# A nanobody on a flax S-protein homolog

The surface covered by this nanobody was a patch of β-strands and neighboring loops on an S-protein homolog from Linum tenue. It mixed charged, polar and greasy side chains with exposed backbone.

Target sequence: MGKQTTTTTTTIGSSPAAVEKVVEDGPPKPTRVTITNGLTSQLTVHCKSKDDDLGTKVLPNNASFSWHFTPSVFWNTLFFCSFDWEGNTGGLKRFDIYVEKRDLLRCLDCNWLINQSGPCLYNKEAKAYDKCYSFRS

Starting nanobody: QVQLQESGGGLVQAGGSLRLSCAASGSITSDYVLTWYRQAPGKQREWVATMQIGQPPTYASSVEGRFTLSRDNAKNTVYLQMNSLKPEDTAVYYCNLFQDFSKYWGQGTQVTVSS

Residues are numbered sequentially along each chain, without an antibody numbering scheme. Every structure and outcome here was computed, and none was measured. Each mutant was built on the best design so far, the incumbent, and compared with it. Mutations always refer to the binder.

## 1. D31->H

We began in CDR1, where D31 hydrogen-bonded to the target's T56 and sat near the like charge of its D53. Predicted affinity fell sharply, and the mutant had no reliable pose. Histidine removed the charge conflict, but perhaps could not reproduce the hydrogen bonds.

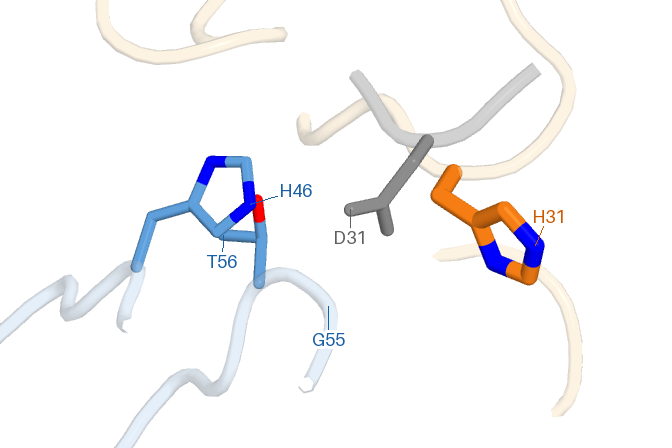
D31->H near target H46, G55 and T56, with the old side chain gray, the new one orange and target residues blue. In every panel, a dashed line is a polar contact in that particular model; the text goes by what most predictions agree on, which may be fewer bonds.

## 2. V33->T + F101->Y

V33, in CDR1, rested against target T56 and V58. F101, in CDR3, lay across the target's H46 to K48 and F80 to S82. The pair was predicted to be very harmful, leaving the binder's placement uncertain. Each mutation introduced a hydroxyl at a packing site, but neither could be blamed individually.

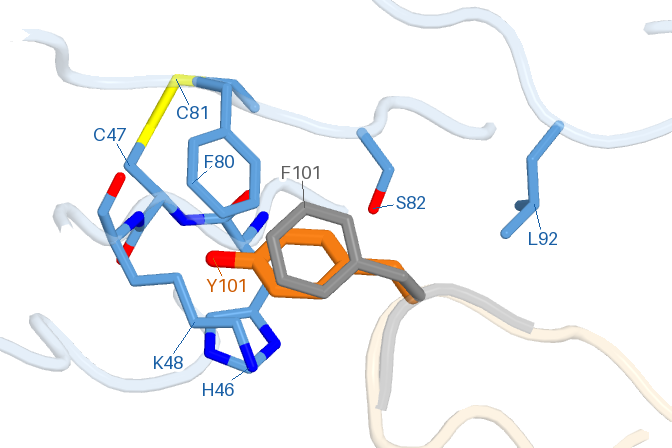
F101->Y, overlaid on the earlier pose, with target H46, K48, F80 and S82.

## 3. V33->S + F98->D

Next, V33 changed along with F98, a CDR3 residue touching target T44, H46, T56, D84 and L92. The calculation strongly disfavored this mutant and found no convincing complex. Both positions lost nonpolar surface, and the new aspartate may also have been repelled by target D84.

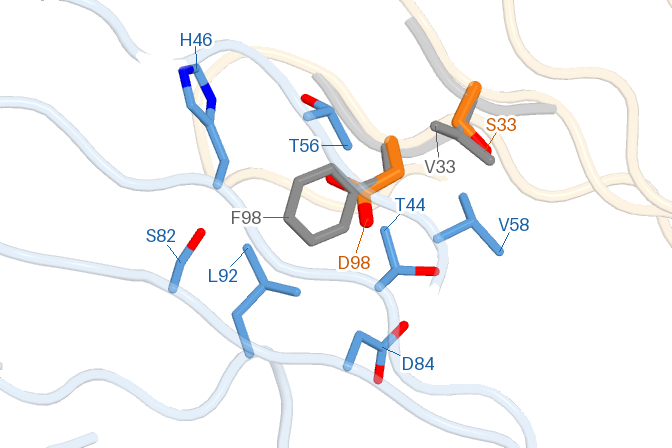
V33->S + F98->D, overlaid on the earlier pose, with target T44, T56, V58 and D84.

## 4. F101->G

Here F101 alone gave up the ring that spanned the target's H46 and F80 strands. This was expected to hurt badly, and no dependable pose emerged. Glycine presumably left that surface uncovered and made CDR3 more flexible.

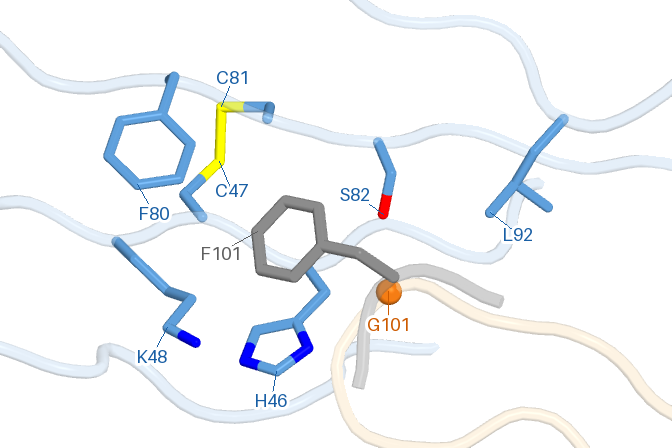
F101->G beside target H46, K48, F80 and S82.

## 5. F98->L

Leucine replaced the aromatic F98, which reached from target T56 and H46 to T44, D84 and L92. The modelled interface improved greatly, and this mutant became the incumbent.

L98 kept only the contacts with T44 and D84, while the binder's K103 gained a hydrogen bond to the backbone of target N88. A smaller hydrophobic residue may have let CDR3 settle more comfortably, even though it touched less of the target.

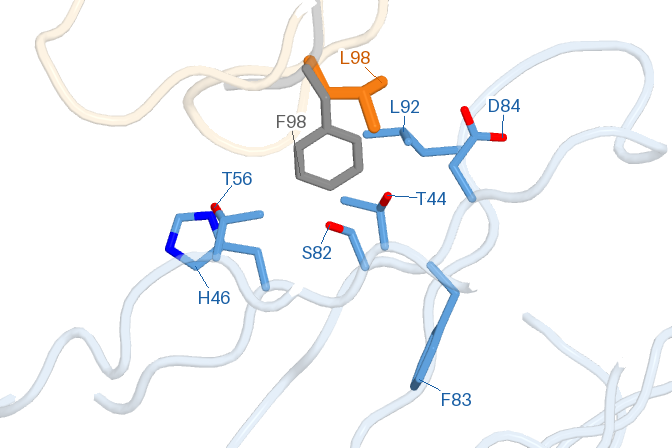
F98->L among target T44, H46, D84 and L92.

## 6. F101->W + S102->G

With L98 in place, F101 still packed across the strands, and its CDR3 neighbor S102 just grazed target L92. The pair was predicted to be harmless but no real help, so the incumbent stayed.

W101 retained the packing and hydrogen-bonded to target S82 and the backbone of H46, while G102 still grazed L92. The binder's D100 regained a salt bridge to target K48, present in the starting design. There seemed to be room for a larger ring, though the added contacts brought no net benefit.

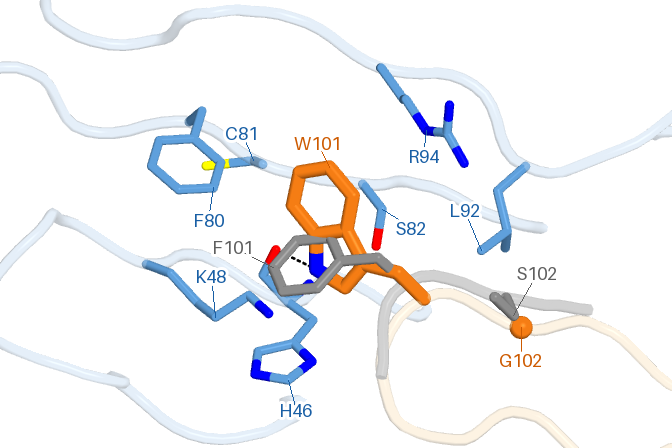
F101->W + S102->G with target H46, F80, S82, L92 and R94.

## 7. K103->R

K103, in CDR3, formed a salt bridge with target D84, packed against G91 and L92, and hydrogen-bonded to the backbone of N88 and G90. With arginine, predicted affinity dropped steeply.

The salt bridge survived, and the binder's T58 picked up a hydrogen bond to target Q42, but the contacts with L92 and N88 disappeared. Charge alone was apparently insufficient: lysine's compact tip may fit this loop better than a broad guanidinium group.

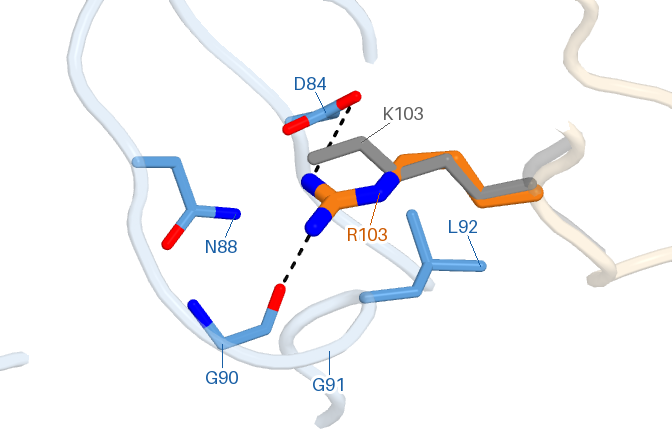
K103->R with target D84, N88, G90 and L92.

## 8. D31->G + T58->Y

In the incumbent, D31 lay near target D53, and the binder's T58, in CDR2, only brushed target Q42. The modelled interface deteriorated severely, with no trustworthy pose. Such sparse contacts do not explain the result, although a looser CDR1 or a crowding tyrosine could have contributed.

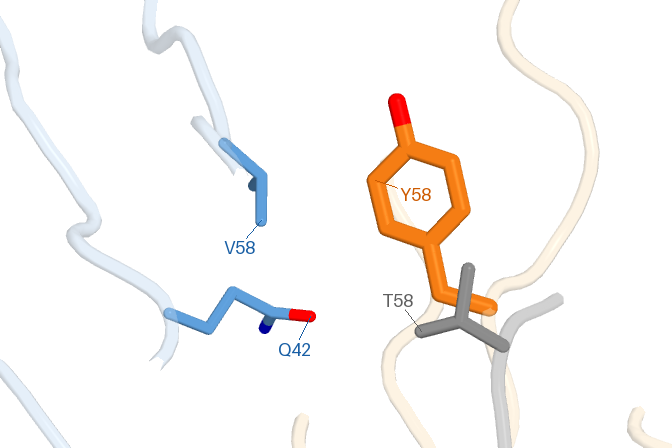
T58->Y beside target Q42 and V58.

## 9. K103->G

Glycine removed the lysine side chain linking target D84 to the loop from N88 to L92. The change was predicted to be highly harmful, and the binder could not be placed with confidence. Losing charge, hydrogen bonds and packing at once was the likely cause.

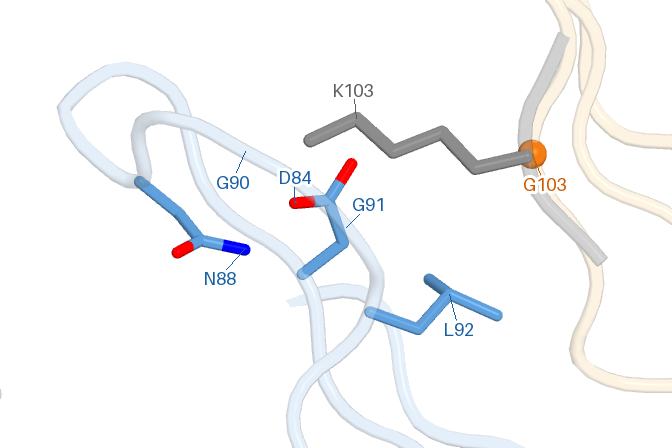
K103->G, overlaid on the earlier pose, with target D84, N88, G90 and L92.

## 10. L98->I + F101->Q

L98 touched target T44 and D84, while F101 covered H46, K48 and F80 to S82. The calculation favored this pair, which was carried forward as the new incumbent.

I98 added contact with target L92. Q101 kept most of the ring's packing and the main-chain bond to R94, and added hydrogen bonds to the backbone of H46 and F80. The binder's D100 paired with target K48, though close to D53. Glutamine's amide can both donate and accept hydrogen bonds, which plausibly suits exposed strand backbone, but the credit could not be divided between the mutations.

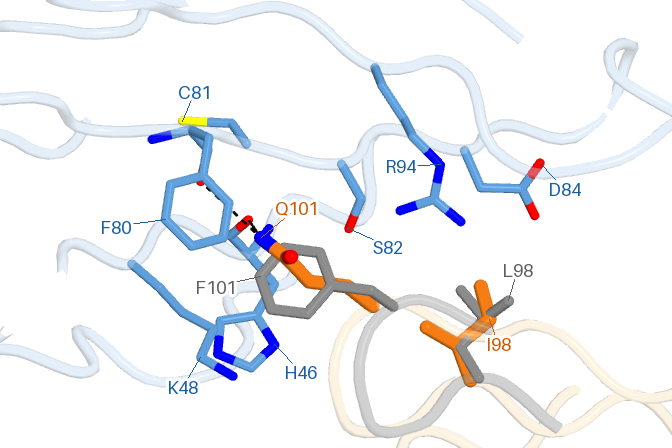
L98->I + F101->Q with target H46, K48, F80, S82 and D84.

## 11. D100->S + S102->F

D100, in CDR3, was now salt-bridged to target K48 and near D53, while S102 made only glancing contact with L92. Together the mutations were expected to hurt considerably.

S100 merely brushed target H46, and F102 hardly reached L92 and R94. The lost salt bridge may have mattered, or the bulky ring may have disturbed CDR3 while burying little.

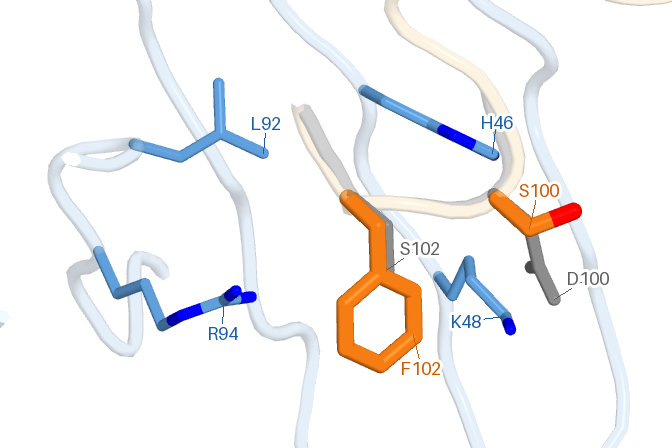
D100->S + S102->F with target H46, K48, L92 and R94.

## 12. Q101->F + K103->R

Q101 hydrogen-bonded to the target backbone at H46 and F80, and K103 engaged D84 and the G90 backbone. Predicted affinity fell a long way.

Phenylalanine packed as it had earlier but could not make the amide's hydrogen bonds. Arginine held D84 but lost G90, and the binder's D100 let go of K48. Arginine had already been disfavored alone, so the cost of restoring phenylalanine remained unclear.

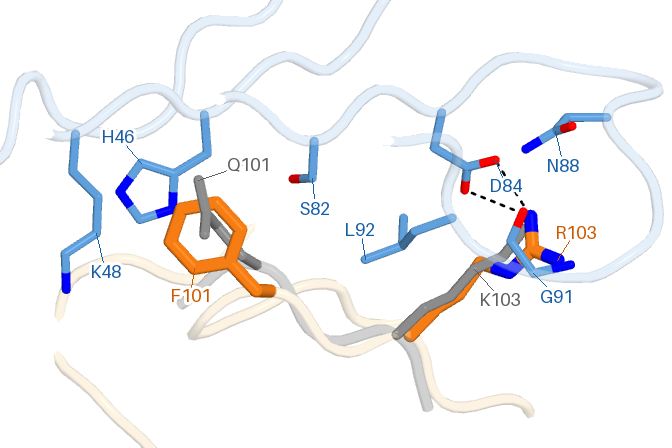
Q101->F + K103->R with target H46, K48, D84 and L92.

## 13. K103->S

Serine took the place of the lysine that contacted target D84, G90, G91 and L92. The modelled interface deteriorated drastically and had no settled pose. A short, neutral side chain probably could not span the site, and it offered no charge to D84.

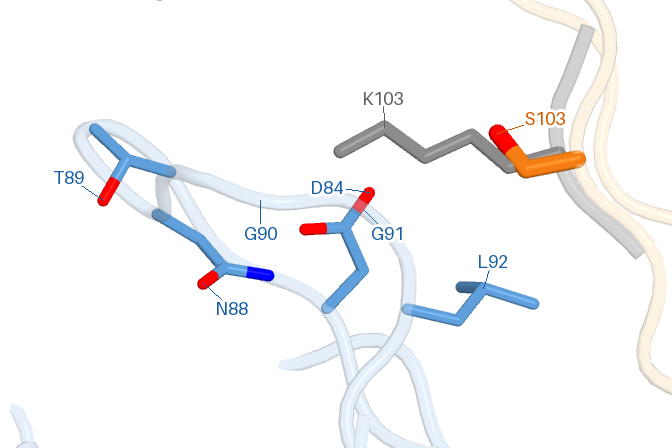
K103->S with target D84, G90, G91 and L92.

## 14. K103->G

Glycine was tried again, now alongside I98 and Q101, with K103 still anchored at target D84 and G90. Once more it was strongly disfavored by the calculation, without a credible pose. The other CDR3 changes evidently could not compensate for the missing lysine.

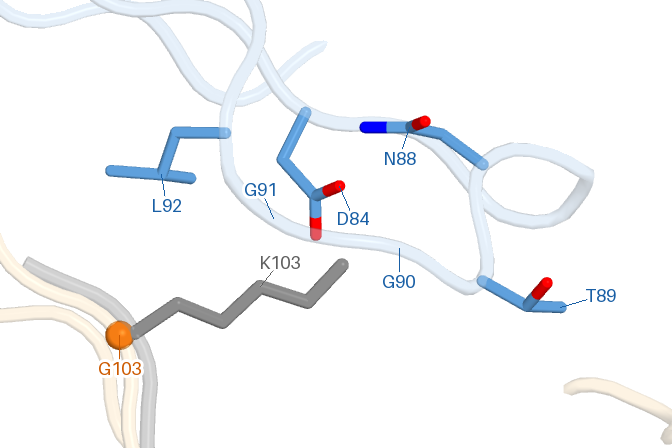
K103->G, overlaid on the earlier pose, with target D84, G90, G91 and L92.

## 15. Q52->N + K103->Y

Q52, in CDR2, hydrogen-bonded to the backbone of target T56, while K103 held D84 and the adjoining loop. This combination was predicted to be very harmful, and no reliable complex formed. Asparagine may have been too short, but replacing the lysine with an uncharged ring could have been enough by itself.

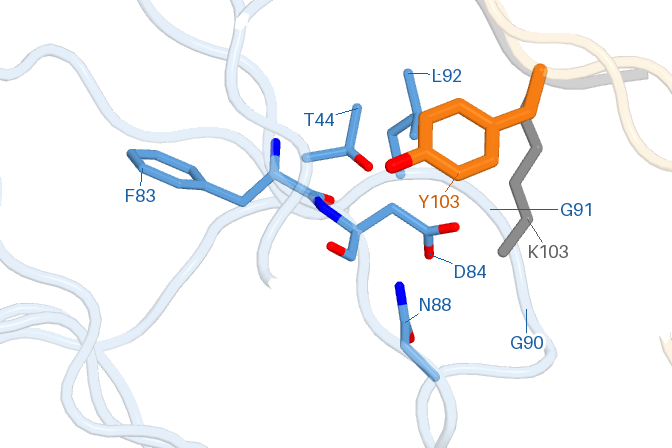
K103->Y, overlaid on the earlier pose, with target D84, N88, G90 and L92.

## 16. Q52->V + I98->V

Q52 reached the target's T56 backbone, and I98 packed against T44, D84 and L92. Predicted affinity fell substantially.

V52 traded the hydrogen bond for contact with target V58, and V98 touched only L92. The binder's framework W47 also lost its backbone hydrogen bond to target E86. Valine may have been too short at 98, unsuitable at 52 for lack of a polar group, or both.

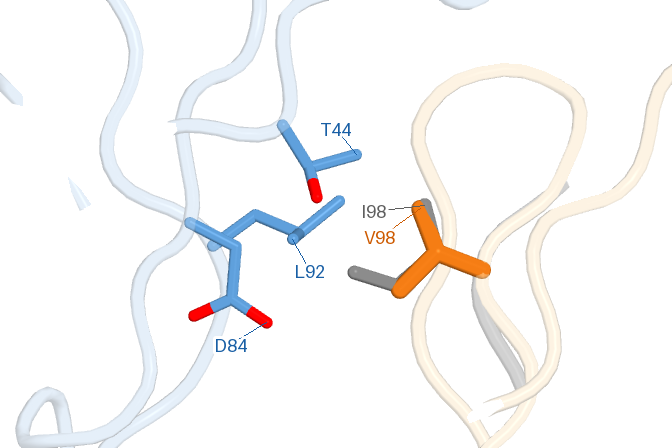
I98->V with target T44, D84 and L92.

## What the predictions favor

The best design overall was mutant 10, carrying F98->I + F101->Q relative to the start. Its modelled interface was confident and greatly improved over the original.

Final nanobody: QVQLQESGGGLVQAGGSLRLSCAASGSITSDYVLTWYRQAPGKQREWVATMQIGQPPTYASSVEGRFTLSRDNAKNTVYLQMNSLKPEDTAVYYCNLIQDQSKYWGQGTQVTVSS

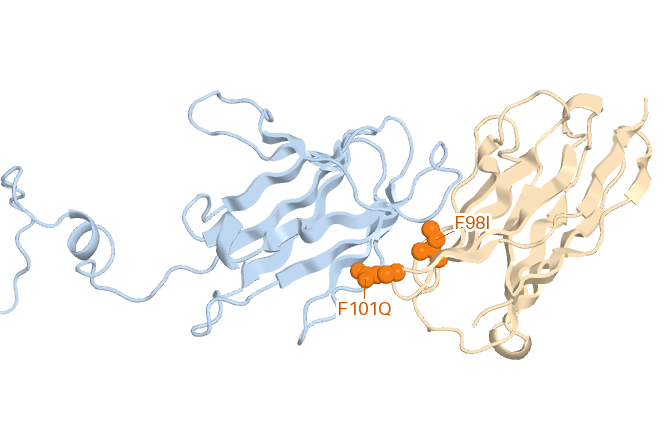
The whole final complex, with the target pale blue, the binder pale orange and the side chains that differ from the start as orange spheres.

The predictions favor a binder anchored through CDR3. Position 103 wants lysine, pairing with target D84 and reaching the backbone around G90. Position 98 suits a medium aliphatic residue, leucine or isoleucine, against target T44 and D84. Position 101 needs a side chain long enough to cover the H46 and F80 strands: glutamine served in the best design, and phenylalanine and tryptophan were also accommodated.

Around that core, the modelled complex supports keeping the binder's D31 and Q52 for hydrogen bonds to target T56, V33 for packing on T56 and V58, and D100 opposite K48, although of these only D31 was changed alone. The binder's Y37, W47 and T50 met target E86 or Q42 and were never varied.

The calculations argue against replacing K103, even with arginine, and against glycine at 101 or histidine at 31. With less certainty, because they came in pairs, they also disfavor polar residues at 33 and aspartate or valine at 98.